# Substitutions in a nanobody against a bacterial DUF4440 domain-containing protein

The target, a bacterial DUF4440 domain-containing protein: MPSKLLPFLLFLGLSCGTVYGQTKRPKTSAAPAPQAAAPYKAAAQGELYQKVAKLDAEMFAAFNAKDVDKLMSYFAENVEFYHDKGGLSNFSQTKEGFARLFAQTPDISRTLVAGSLEVYPVKEYGAMHIGVHRFCHVENGKDDCGNSKFVMVWQQQGDAWKITRVVSYDH

The starting nanobody, numbered sequentially along its chain: DVQLVESGGGLVQPGGSLRLSCAASESISGVKILAWYRQGPGEQRELVAVIFLSGSTYYADSVKGRFTISRDNAKNMVYLLMSNLRPEDTAVYYCNRGKTYPWGQGTQVTVSS

Every structure here is computed, and every verdict on binding comes from those models rather than from measurement.

## Step 1: G98N

We begin in the binder's CDR3, where Gly98, which just grazes target Ala103 and Pro106, becomes asparagine. Predicted affinity falls, and the starting design remains the incumbent. The variant cannot be placed reliably on the target, so contacts offer no explanation.

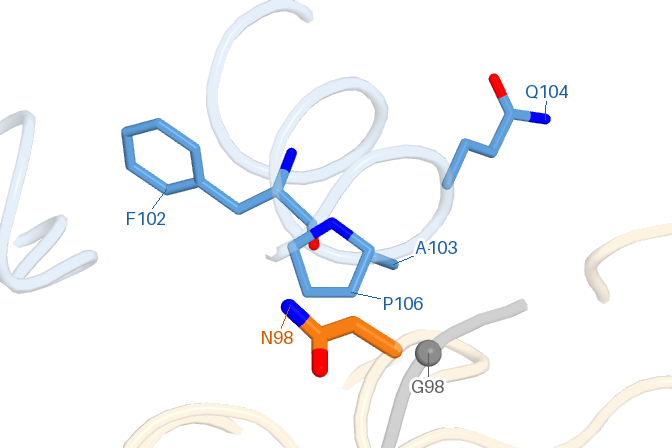
G98N overlaid on the earlier pose near target Ala103 and Pro106, with the old residue gray, the new orange and the target blue. In every panel, a dashed line is a polar contact in that particular model; some don't hold up in repeat predictions, and the text doesn't count them.

## Step 2: F52G

In CDR2, Phe52 rests against target Val68, Ala99 and Phe102, and glycine strips away its side chain. Predicted affinity rises sharply, giving a new incumbent. Gly52 hardly reaches the target, but binder Lys32 now meets target Lys66 and Asp67, and binder Leu47 meets target Gln104. Although some CDR2 contacts disappear, removing the ring may let the nanobody sit more comfortably.

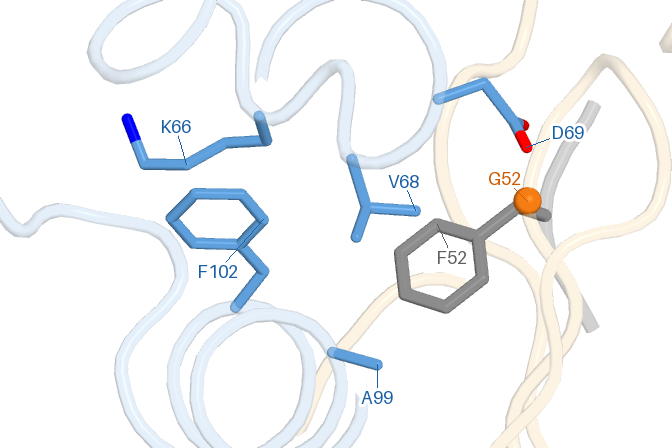
F52G beside target Val68, Ala99 and Phe102.

## Step 3: Y58F, G98N and K99R

Binder Tyr58, lying against target Glu96 and Arg100, loses its hydroxyl. In CDR3, Gly98 again becomes asparagine, and arginine replaces Lys99, which touches target Gln104 and shares a backbone hydrogen bond with target Ala103. The result is a steep fall in predicted affinity. Phe58 keeps its neighbors and Asn98 meets target Ala103 and Pro106, but Arg99 trades its old contacts for Pro106. The lost hydrogen bond may matter, though the effects are entangled.

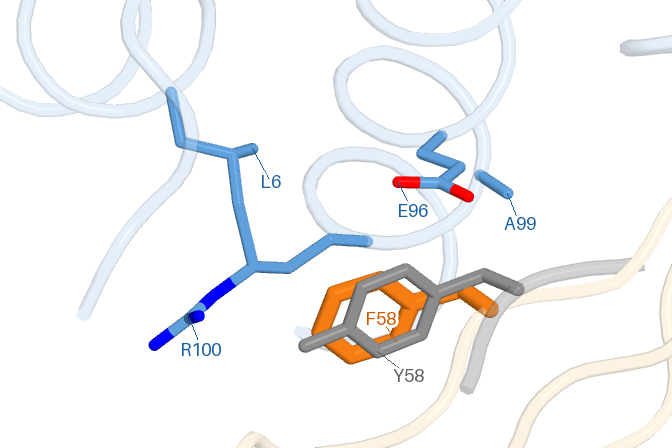
Y58F near target Glu96, Ala99 and Arg100.

## Step 4: S56K

Ser56 in CDR2 hydrogen-bonds to target Asp69 and touches target Lys95. With lysine in its place, predicted affinity falls a long way, and the incumbent stays. No dependable pose emerges, but a long, positive side chain could disrupt those bonds and repel Lys95.

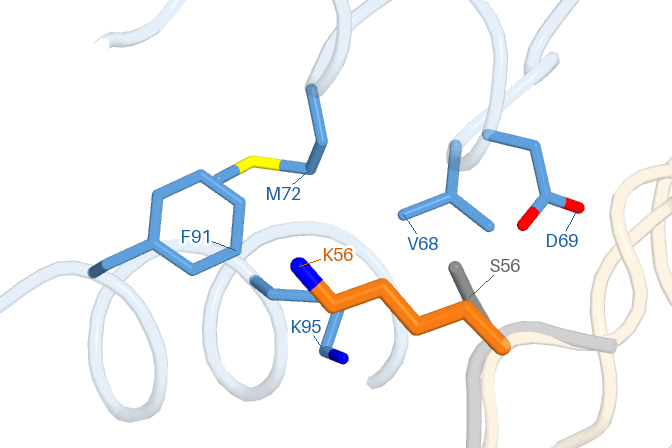
S56K overlaid on the earlier pose near target Asp69 and Lys95.

## Step 5: G52P, S54T and G55F

These CDR2 substitutions surround target Asp69, which binder Ser54 holds through a backbone hydrogen bond and both glycines only brush. Predicted affinity falls heavily. The variant's placement is uncertain; perhaps the loop cannot accommodate stiffer, bulkier residues all at once.

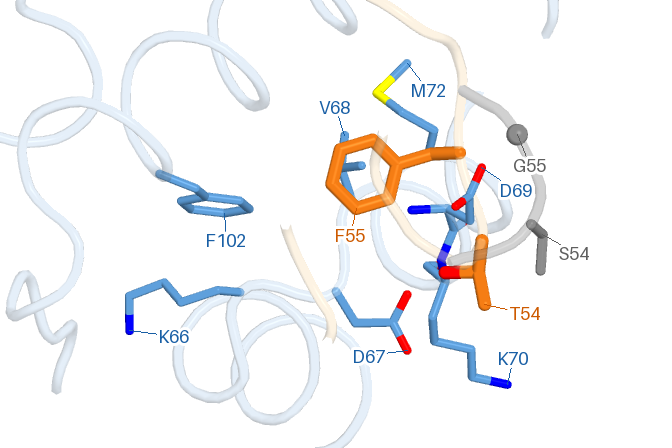
G55F and S54T overlaid on the earlier pose around target Asp67, Val68 and Asp69.

## Step 6: T57S

Next, CDR2 loses a methyl group from Thr57, which scarcely reaches target Glu96. Predicted affinity falls, so threonine stays. Serine makes the same marginal contact, leaving the loss unexplained.

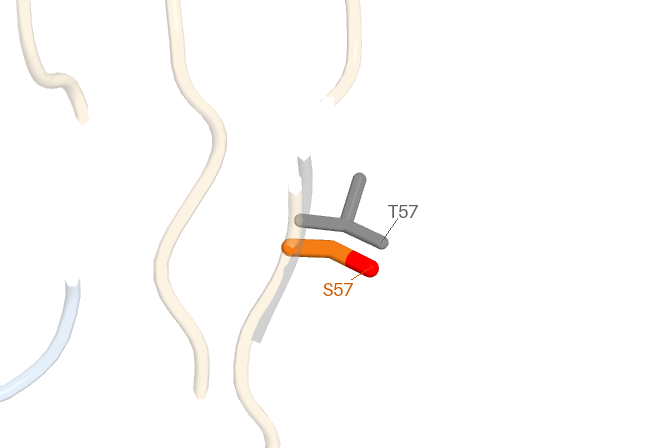
T57S, with no target residue near enough to draw.

## Step 7: I33V

In CDR1, Ile33 leans on target Phe102 and Ala103, and valine shortens it by one carbon. Here predicted affinity rises, and the variant becomes the incumbent. The pose shifts, and Val33 adds target Lys66 and Pro106 to its contacts. Binder Ser54 and Ser56 gain hydrogen bonds to target Asp67, while binder Lys32 loses its salt bridge there and framework Tyr37 loses its bond to target Ala103. The smaller side chain plausibly permits a better overall fit.

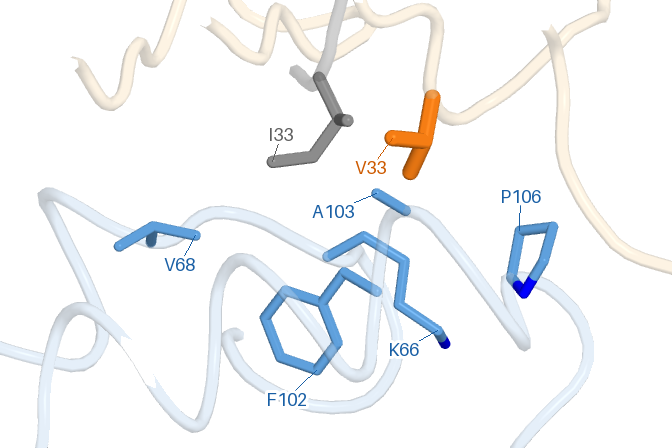
I33V among target Lys66, Phe102, Ala103 and Pro106.

## Step 8: G52L, G98D and T100L

Binder Gly52 and Thr100, now without consistent target contacts, both become leucine. Gly98, skimming target Ala103, Gln104 and Pro106, becomes aspartate. Together they bring a rise in predicted affinity, and all are carried forward.

In another shifted pose, Leu52 lies against target Val68 and Ala99, Asp98 against target Lys66, and Leu100 against target Asp107. Binder Tyr37 regains its hydrogen bond. Leucine may fill the nonpolar patch more easily than phenylalanine did, and aspartate may complement the lysine's charge, but no substitution can take sole credit.

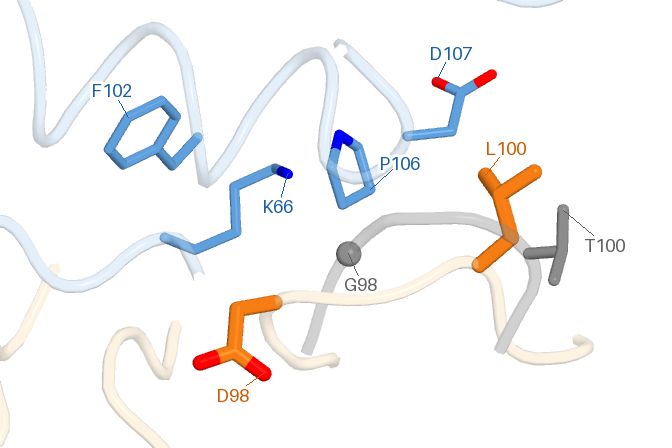
G98D and T100L near target Lys66 and Asp107, with the old binder overlaid on the new pose.

## Step 9: V50T

Val50 in CDR2 covers target Ala99 and Ala103, and threonine swaps one of its methyls for a hydroxyl. Predicted affinity falls sharply. There is no trustworthy pose to inspect, but burying a hydroxyl against alanine methyls would probably be costly.

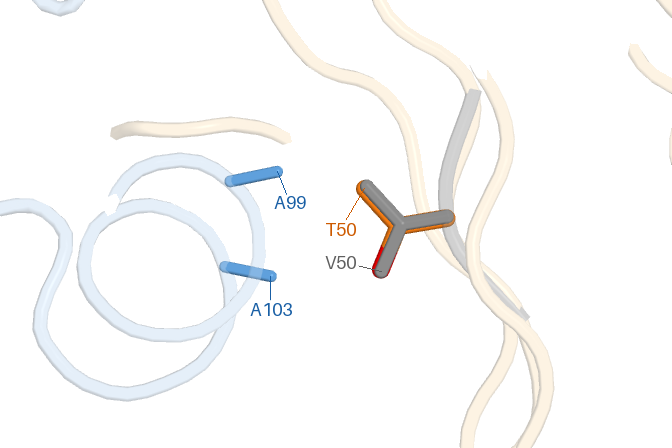
V50T overlaid on the earlier pose beside target Ala99 and Ala103.

## Step 10: K32R, V50L and S56K

Binder Lys32 touches target Lys66 and Asp67, binder Val50 covers the alanine pair, and binder Ser56 now hydrogen-bonds to target Lys95. When all three grow, predicted affinity falls far below the incumbent's. No convincing pose appears. S56K was damaging alone earlier, so we cannot judge its companions.

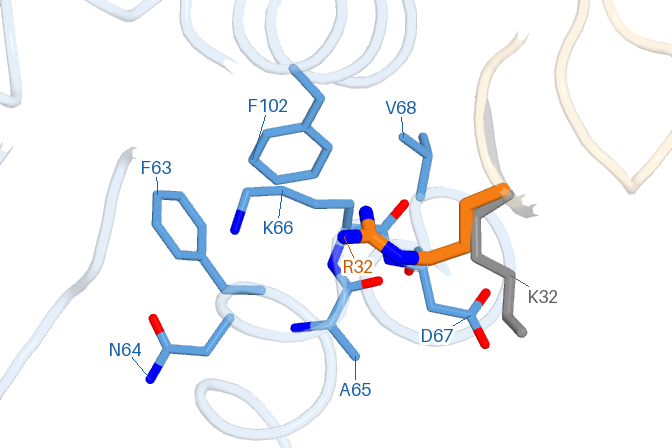
K32R overlaid on the earlier pose near target Lys66 and Asp67.

## Step 11: S56G, Y58W and R97L

Binder Ser56, bonded to target Lys95, becomes glycine. Tyr58, spanning target Lys95, Glu96 and Ala99, becomes tryptophan, and CDR3's Arg97, grazing target Pro106, becomes leucine. A large fall in predicted affinity follows. Gly56 and Leu97 make no lasting contact, and Trp58 meets target Glu96 and Arg100. Binder Val50 loses target Ala103, and binder Tyr59 loses its backbone hydrogen bond to Arg100, suggesting that CDR2 sits less well.

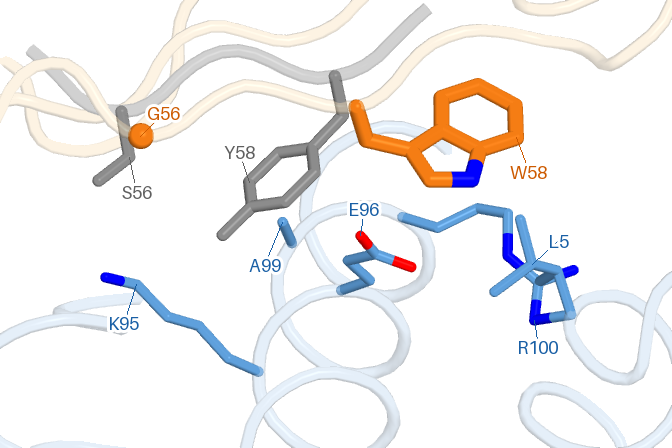
Y58W and S56G near target Lys95, Glu96 and Arg100.

## Step 12: L52F, L53R and D98G

Binder Leu52, on target Val68 and Ala99, and Asp98, on target Lys66, revert to their starting residues. Leu53, at the fringe of target Asp69, becomes arginine. Predicted affinity falls. Phe52 additionally reaches target Lys66 and Phe102, while Arg53 and Gly98 touch little. The pose shifts and binder Tyr37 loses its hydrogen bond, so the ring's extra contacts may come at a price elsewhere.

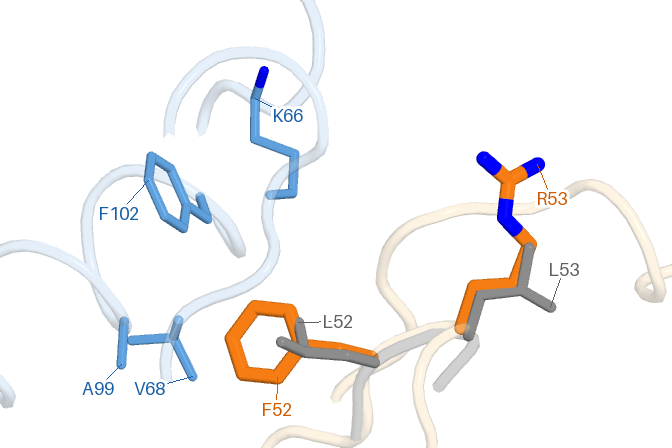
L52F and L53R near target Val68, Ala99 and Phe102, with the old binder overlaid on the new pose.

## Step 13: S56E, D98W and L100H

This step replaces binder Ser56, Asp98 and Leu100, which meet target Lys95, Lys66 and Asp107 respectively. The incumbent stands, because predicted affinity falls steeply. Glu56 forms a salt bridge with Lys95 and His100 stays on Asp107, but Trp98 leaves Lys66 for target Pro106. Crowding or the loss of aspartate may outweigh the new bridge.

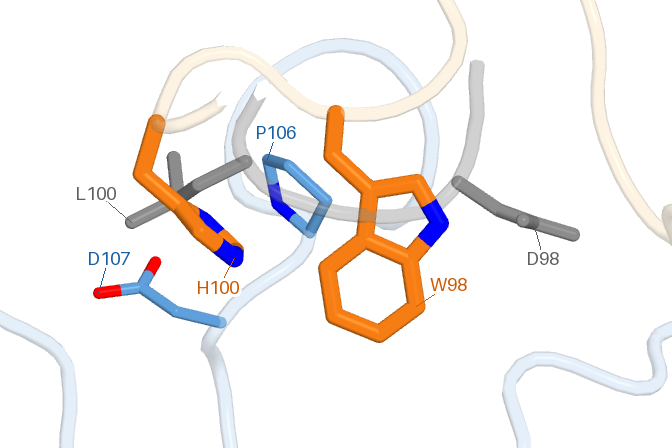
D98W and L100H near target Pro106 and Asp107, with the old binder overlaid on the new pose.

## Step 14: V33W, L52H and Y59D

Rings replace binder Val33, on target Phe102 and Ala103, and Leu52, on target Val68 and Ala99. Aspartate replaces Tyr59, which has a backbone hydrogen bond to target Arg100. Predicted affinity falls by a wide margin. Without a reliable pose, we can only suspect overcrowding of the nonpolar patch.

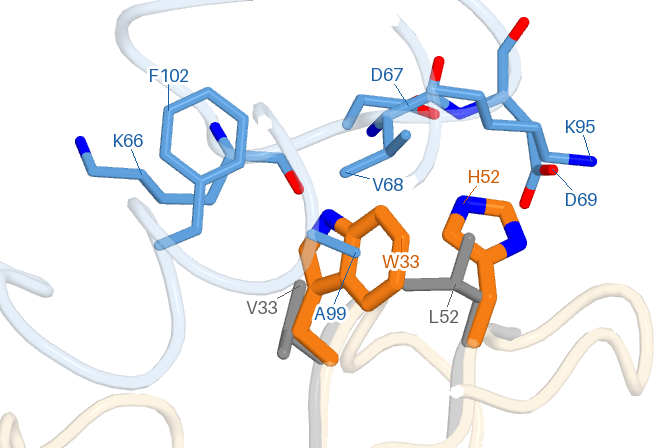
V33W and L52H overlaid on the earlier pose near target Val68, Ala99 and Phe102.

## Step 15: K32S, R97K and L100I

Binder Lys32 lies along target Lys66 and Asp67, while in CDR3 Arg97 brushes target Pro106 and Leu100 touches target Asp107. On replacing them, we see predicted affinity fall sharply. Ser32 hardly reaches its neighbors, Lys97 has no stable contact, and Ile100 moves to Pro106. Binder Leu47 and Val50 lose target Arg100 and Ala103 respectively, which suggests wider loosening.

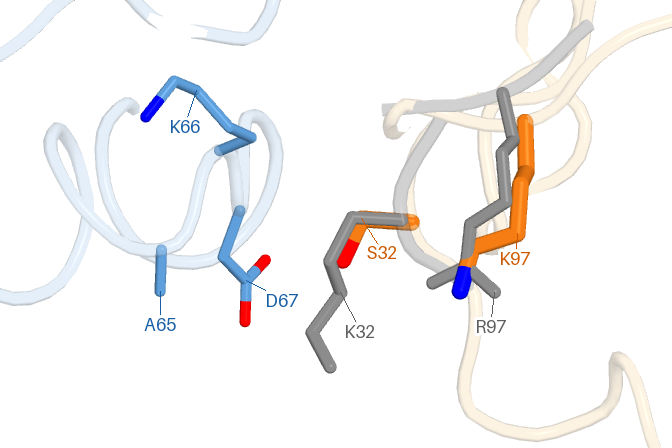
K32S and R97K with target Ala65, Lys66 and Asp67.

## I33V, F52L, G98D and T100L together

The best design is the incumbent from step 8, with a confidently modelled interface and predicted affinity far above the start.

Its sequence: DVQLVESGGGLVQPGGSLRLSCAASESISGVKVLAWYRQGPGEQRELVAVILLSGSTYYADSVKGRFTISRDNAKNMVYLLMSNLRPEDTAVYYCNRDKLYPWGQGTQVTVSS

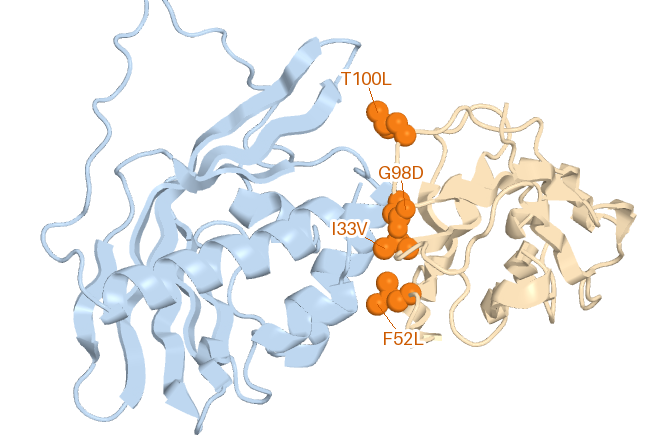
The final complex, with the target pale blue, the binder pale orange and side chains differing from the start as orange spheres.

So what does this target want? The predictions favor modest aliphatic side chains, binder Val33, Val50 and Leu52, over the helical patch of target Val68, Ala99, Phe102 and Ala103. Framework Leu47 packs alongside, and framework Tyr37 hydrogen-bonds to the backbone of Ala103.

Around that center, they favor small polar residues, binder Ser54 and Ser56, bonding to target Asp69 and Lys95, with binder Tyr58 and the backbone bond of Tyr59 supporting the helix contact. Binder Lys32, Asp98 and Leu100 meet the target loops at Lys66, Asp67 and Asp107, although their individual worth is untested.

The predictions disfavor a hydroxyl at binder position 50, phenylalanine at 52, lysine at 56, serine at 57 and asparagine at 98. Other bulky replacements fare poorly too, but only in combinations, so that warning is less certain.